The target is a bacterial isochorismatase: MSTPANFNGQRPVINPDDAVMLLIDHQSGLFQTVGDMPMTELRARAAVLAKMATLAKMPVITTASVPQGPNGPLIPEIHQNAPHAKYVARKGEINAWDNPEFVEAVKATGKKAIN

The starting design is a 94-residue minibinder: GNAYAASKSDIVSFLRALGYDDVEEEDVVVVGASDEYDDDDDDDDEIDIYEFDGFYFVDFEVNGNPVAVVVTTSEDLANELAESGAAALFDDDH

At the site, the binder's fourth strand pairs with the target's Val20 and Leu22 through backbone hydrogen bonds. Its first helix lies against the target's Trp97, Val103, Val106 and Lys107, and its second reaches a target helix carrying Arg45, Val48 and Leu49. All structures and binding changes here come from a model's predictions, with nothing measured.

## Trial 1: Ala6Leu, Val69Ile

The binder's Ala6 has no steady contact, while Val69 pairs with the backbone of target Leu22. The predicted outcome is an improvement, and both edits enter the parent, the best design so far. Leu6 reaches target Trp97 and Ile69 packs on Leu22, so added hydrophobic contact may explain it. The pose also shifts, and binder Asp10 gains a hydrogen bond to target Asn95.

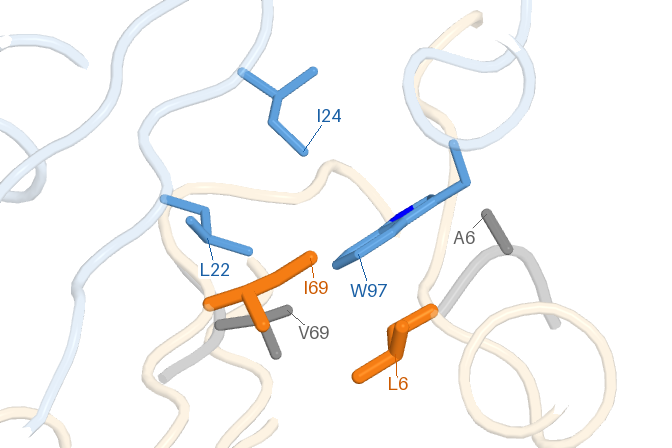
Ala6Leu and Val69Ile by target Trp97, Leu22 and Ile24, with old side chains gray, new ones orange and target residues blue. These views use one predicted model apiece and draw its polar contacts as dashes; the text counts only contacts that most of the models share.

## Trial 2: Asp53Pro, Phe60Tyr

Binder Asp53 makes a backbone hydrogen bond to target Arg11, and Phe60 rests on target Leu49. The change is predicted to be neutral, so the parent stays. Pro53 loses the bond and Tyr60 keeps the packing, which suggests the bond is dispensable.

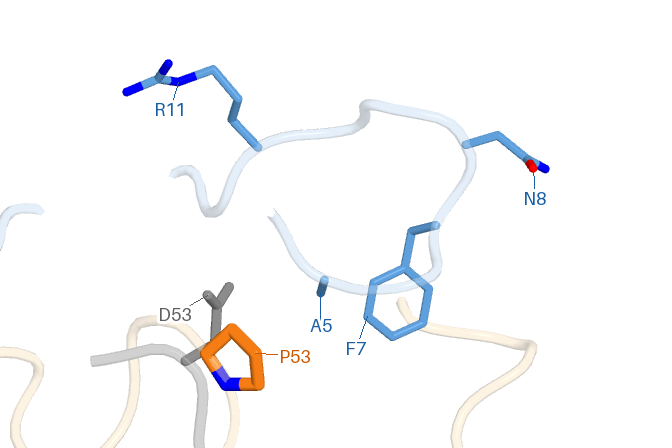
Asp53Pro near target Phe7, Asn8 and Arg11.

## Trial 3: Ala17Pro, Ala68Val

Binder Ala17 makes a backbone hydrogen bond to target Lys107, and Ala68 sits against target Met21 and Leu49. With these edits, predicted binding falls sharply, and both are dropped. The model cannot place the binder reliably. Proline may disrupt the first helix, or valine may crowd a tight spot.

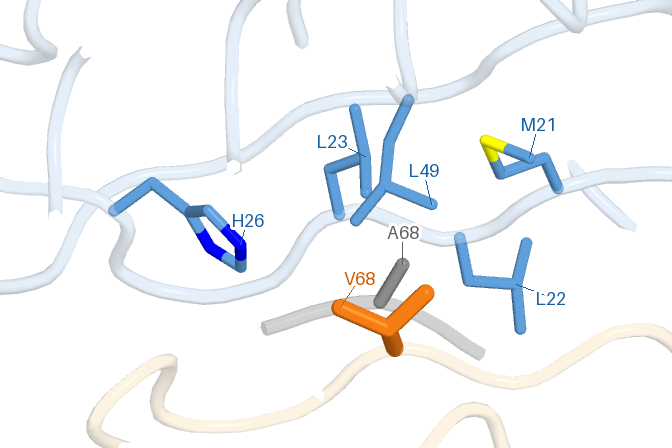
Ala68Val among target Met21, Leu23 and Leu49.

## Trial 4: Tyr20Arg, Thr72Trp

Binder Tyr20 touches target Phe7 and Pro12, while Thr72 bonds to the backbone of target Asp18 and packs on Ala19. The modelled complex weakens greatly, so neither edit is kept. No convincing arrangement emerges. Tryptophan lacks threonine's hydroxyl and may be too bulky here, though arginine could share the blame.

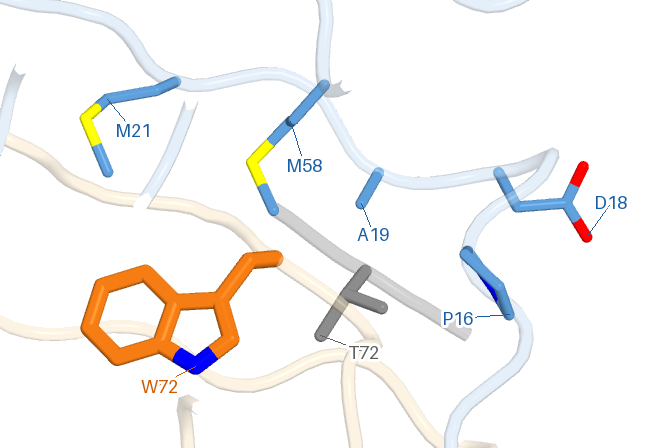
Thr72Trp beside target Asp18, Ala19 and Met21.

## Trial 5: Tyr20Arg, Asp22Ser

Binder Tyr20 again starts against target Phe7 and Pro12, and Asp22 has no lasting contact. The predicted call is a loss, and the parent stands. The pose shifts, with neither new residue holding the target. Both Arg20 variants fare worse, so the aromatic packing probably matters, although neither tests it alone.

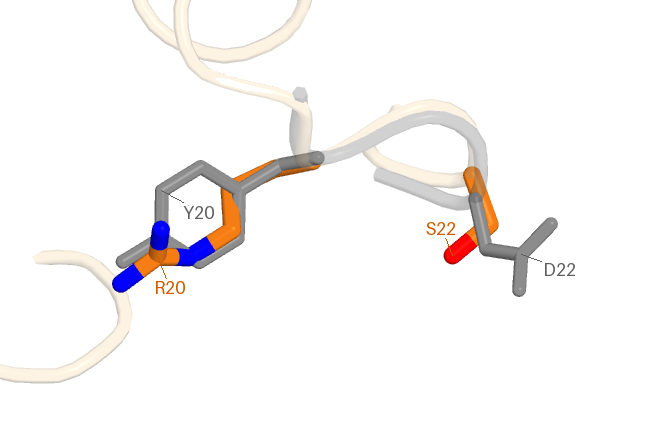
Tyr20Arg and Asp22Ser, with no target residue close enough to draw.

## Trial 6: Phe14Asn, Leu81Phe

Binder Phe14 nestles among target Trp97, Val103 and Val106, whereas Leu81 only grazes target Met52. The predicted outcome is a steep decline, and the pair is discarded. The binder's placement becomes uncertain. A small polar asparagine is likely a poor filler for that hydrophobic patch, but the bulkier Phe81 may contribute.

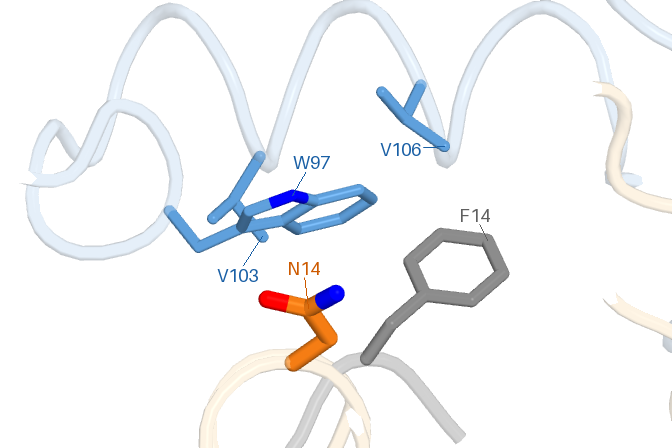
Phe14Asn facing target Trp97, Val103 and Val106.

## Trial 7: Ser74Leu, Asp92Lys

Binder Ser74 shares a backbone hydrogen bond with target Pro16, and Asp92 has no steady partner. The change badly hurts predicted binding and is not kept. There is no trustworthy pose, and the old contacts do not explain why, since leucine could make the same backbone bond.

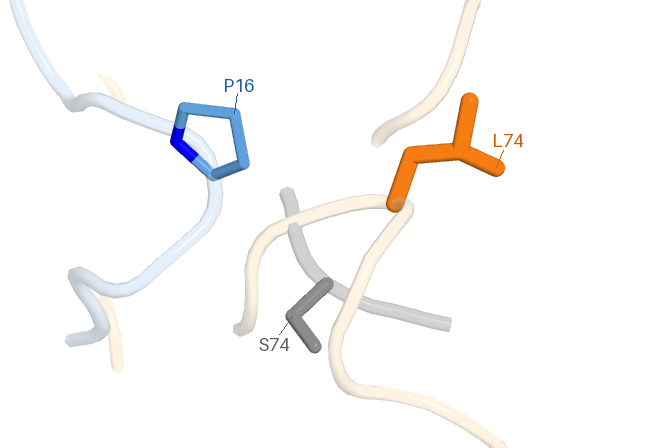
Ser74Leu next to target Pro16.

## Trial 8: Ile69Leu, Val71Leu

Binder Ile69 and Val71 pair with the backbone of target Leu22 and Val20, and Ile69 also packs on Leu22. Predicted binding stays level, leaving the parent unchanged. Both backbone bonds survive a shift in pose, and Leu71 gains packing on Val20 as Leu69 loses it on Leu22. The pairing seems to matter more than the exact aliphatic side chain.

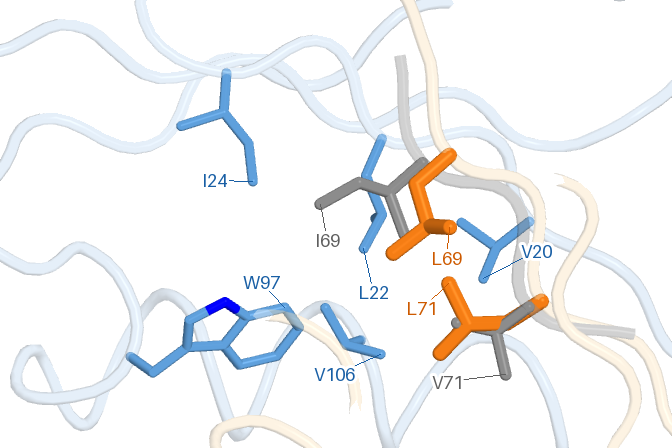
Ile69Leu and Val71Leu along target Val20, Leu22 and Ile24.

## Trial 9: Asp45Tyr, Ile69Val

Binder Asp45 forms a salt bridge with target Arg45, and Ile69 lies on target Leu22. The modelled complex strengthens, and this becomes the parent. Tyr45 bonds to the backbone of Arg45 and packs on both it and target Leu49, so a ring may use this surface better than a carboxylate. Val69, the original residue, keeps isoleucine's contacts, hinting that Leu6 mattered more in trial 1.

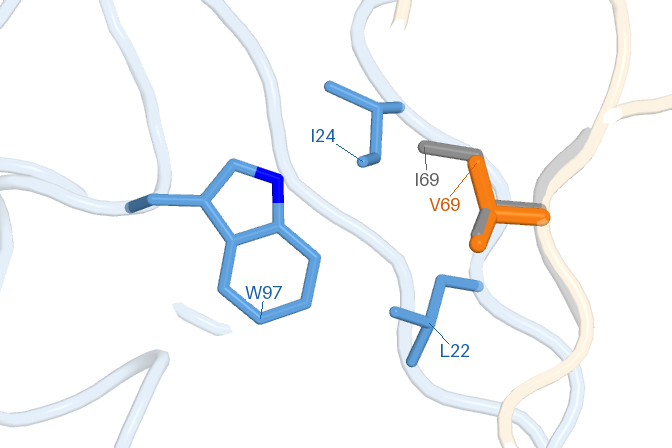
Ile69Val by target Leu22, Ile24 and Trp97.

## Trial 10: Asp10Glu, His94Gln

Binder Asp10 hydrogen-bonds to target Asn95 and packs on Trp97, while His94 touches target Leu55. The predicted call is a loss, so both edits go. In a shifted pose, Glu10 loses the bond and only brushes Trp97, and Gln94 holds nothing. Glutamate keeps the charge but may be too long for this spot.

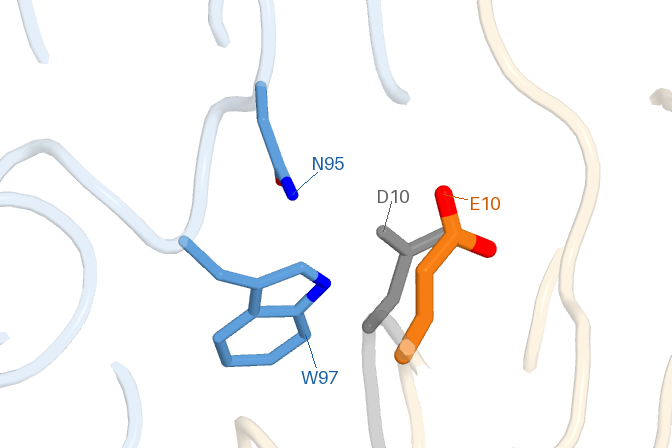
Asp10Glu beside target Asn95 and Trp97.

## Trial 11: Asn65Tyr, Val67Leu

Binder Asn65 touches target Val34 and Leu42. Val67 packs on target His26 and Leu49, with a backbone hydrogen bond to His26. The predicted outcome is an improvement, and both edits carry forward. As the pose shifts, Tyr65 meets target Phe31 and Val34, while Leu67 keeps the bond and packs on target Arg45 and Leu49. Larger side chains plausibly cover this mostly hydrophobic surface better.

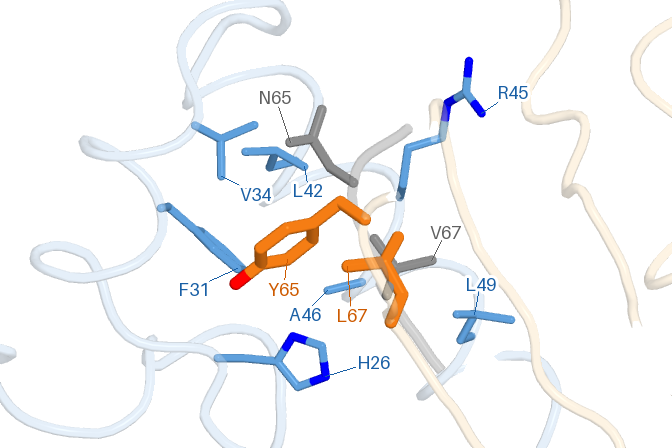
Asn65Tyr and Val67Leu among target His26, Phe31, Val34, Arg45 and Leu49.

## Trial 12: Asp43Arg, Asp92Ala

Binder Asp43 forms a salt bridge with target Arg45, and Asp92 still has no steady contact. The change helps predicted binding, giving a new parent. The pose shifts, and Arg43 bridges to target Glu41, bonds to the backbone of Asp36 and packs on Met37. Ala92 settles on target Val48, which may suit it better than a charged residue. Together these seem to outweigh placing Arg43 near the like charge of target Arg45.

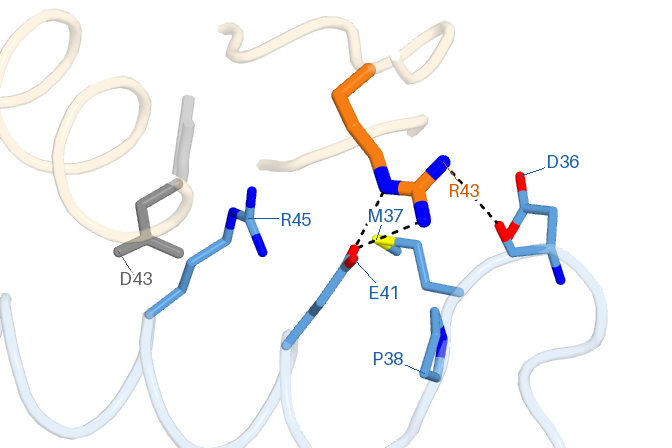
Asp43Arg near target Asp36, Met37, Glu41 and Arg45.

## Trial 13: Phe55Ile, Asp93Ser

Binder Phe55 packs on target Ile114. Asp93 forms a salt bridge with target Arg45 but also lies near the negative Glu41. Predicted binding stays level, and the parent is retained. Ile55 and Ser93 only skim Ile114 and Arg45, respectively. Relief from repulsion may offset the lost bridge.

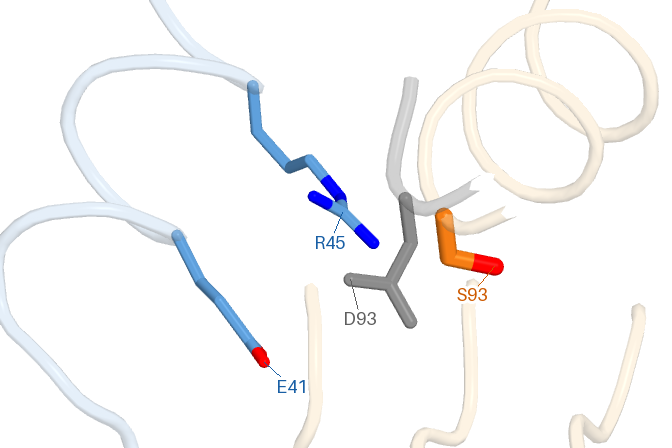
Asp93Ser by target Glu41 and Arg45.

## Trial 14: Asp10Leu, Ser84Gln

Binder Asp10 holds target Asn95 and Trp97, while Ser84 has no regular contact. The modelled complex weakens, so neither edit stays. Leu10 packs on Trp97 but cannot bond to Asn95, and Gln84 just grazes target Pro12 and Met52. Binder Tyr4 and Leu6 also lose their contacts, suggesting that Asp10 anchors this end.

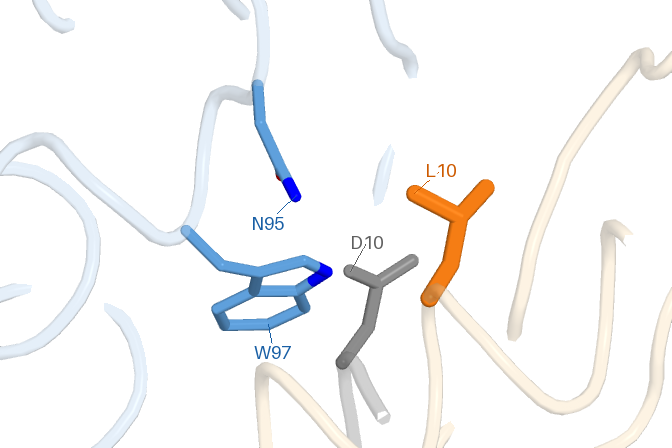
Asp10Leu beside target Asn95 and Trp97.

## Trial 15: Phe55Leu, Val71Ile

Binder Phe55 rests on target Ile114, and Val71 pairs with the backbone of target Val20. The predicted call is no change, and the parent stays. Leu55 keeps the packing, while Ile71 keeps the bond and reaches target Leu22. Both positions appear tolerant of hydrophobic swaps.

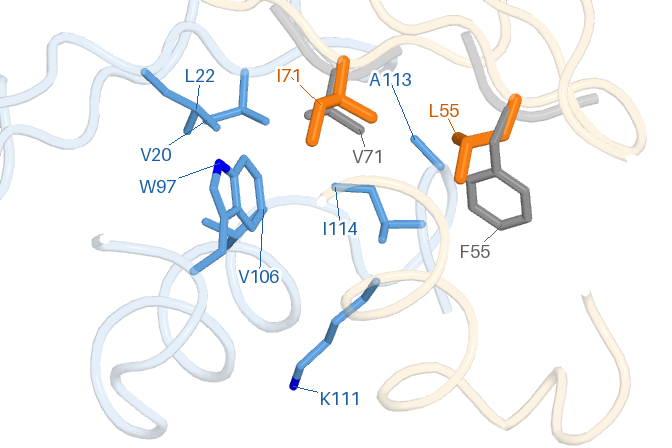
Phe55Leu and Val71Ile near target Ile114, Val20 and Leu22.

## Trial 16: Pro66Met, Asp93Ser

Binder Pro66 lightly touches target His26, and Asp93 bridges to target Arg45. The predicted outcome is a decline, so the pair is dropped. Met66 packs on target Ile24, and Ser93 again loses the bridge. Since Ser93 was tolerated in trial 13, losing proline's rigidity may be the larger cost.

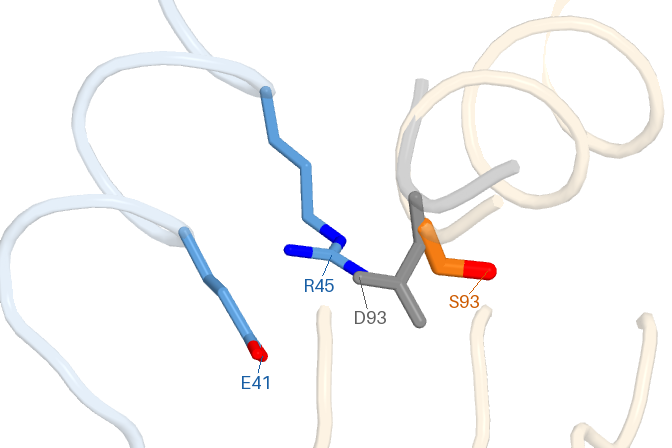
Asp93Ser by target Glu41 and Arg45.

## Trial 17: Asp10Leu, Glu80Arg

Binder Asp10 starts against target Asn95 and Trp97, and Glu80 has no steady partner. The change hurts predicted binding and is not kept. The pose shifts, Leu10 scarcely meets Trp97, and Arg80 finds no partner. Binder Tyr4 and Leu6 let go again. All three variants replacing Asp10 lose the Asn95 bond and fare worse, making that bond the likely cause, though each carries a second edit.

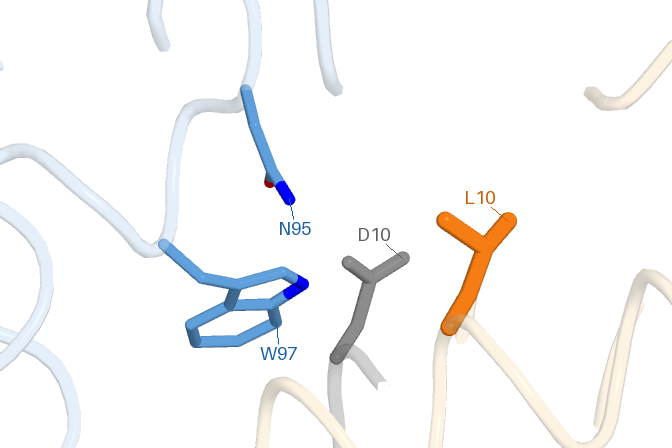
Asp10Leu beside target Asn95 and Trp97.

## What this target wants

The best design comes from trial 12. It carries Ala6Leu, Asp43Arg, Asp45Tyr, Asn65Tyr, Val67Leu and Asp92Ala, and is predicted to bind far better than the start, with a confidently modelled interface.

Final sequence: GNAYALSKSDIVSFLRALGYDDVEEEDVVVVGASDEYDDDDDRDYEIDIYEFDGFYFVDFEVNGYPLAVVVTTSEDLANELAESGAAALFDADH

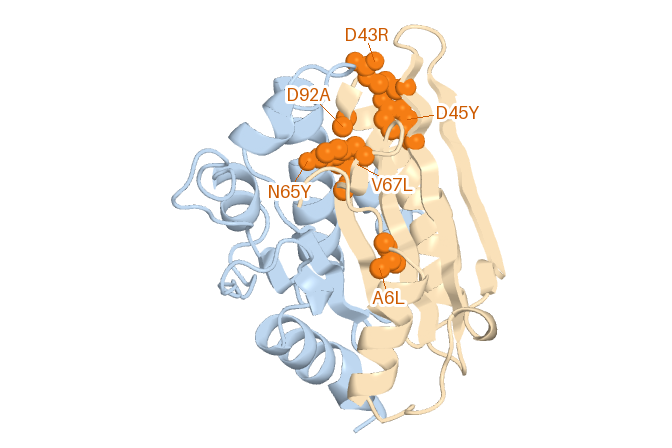
The final complex, with the target pale blue, the binder pale orange and side chains that differ from the start as orange spheres.

The predictions favor a binder strand paired with target Val20 and Leu22, with aliphatic residues at binder positions 69 and 71. Around target Trp97 they favor the binder's hydrophobic Leu6 and Phe14, plus the short, polar Asp10 to reach target Asn95.

Elsewhere, they favor binder Tyr65 against target Phe31 and Val34, binder Tyr45 and Leu67 packed around target Arg45, and binder Ala92 on target Val48. Binder Arg43 supplies a positive partner for target Glu41.

Edits came in pairs, so individual credit remains an inference. With that caveat, the predictions argue against replacing the binder's Asp10, Tyr20 or Pro66, making position 14 polar, putting proline in the first helix, or adding bulk at positions 68 and 72. The pairing of Leu74 with Lys92 is also one to avoid.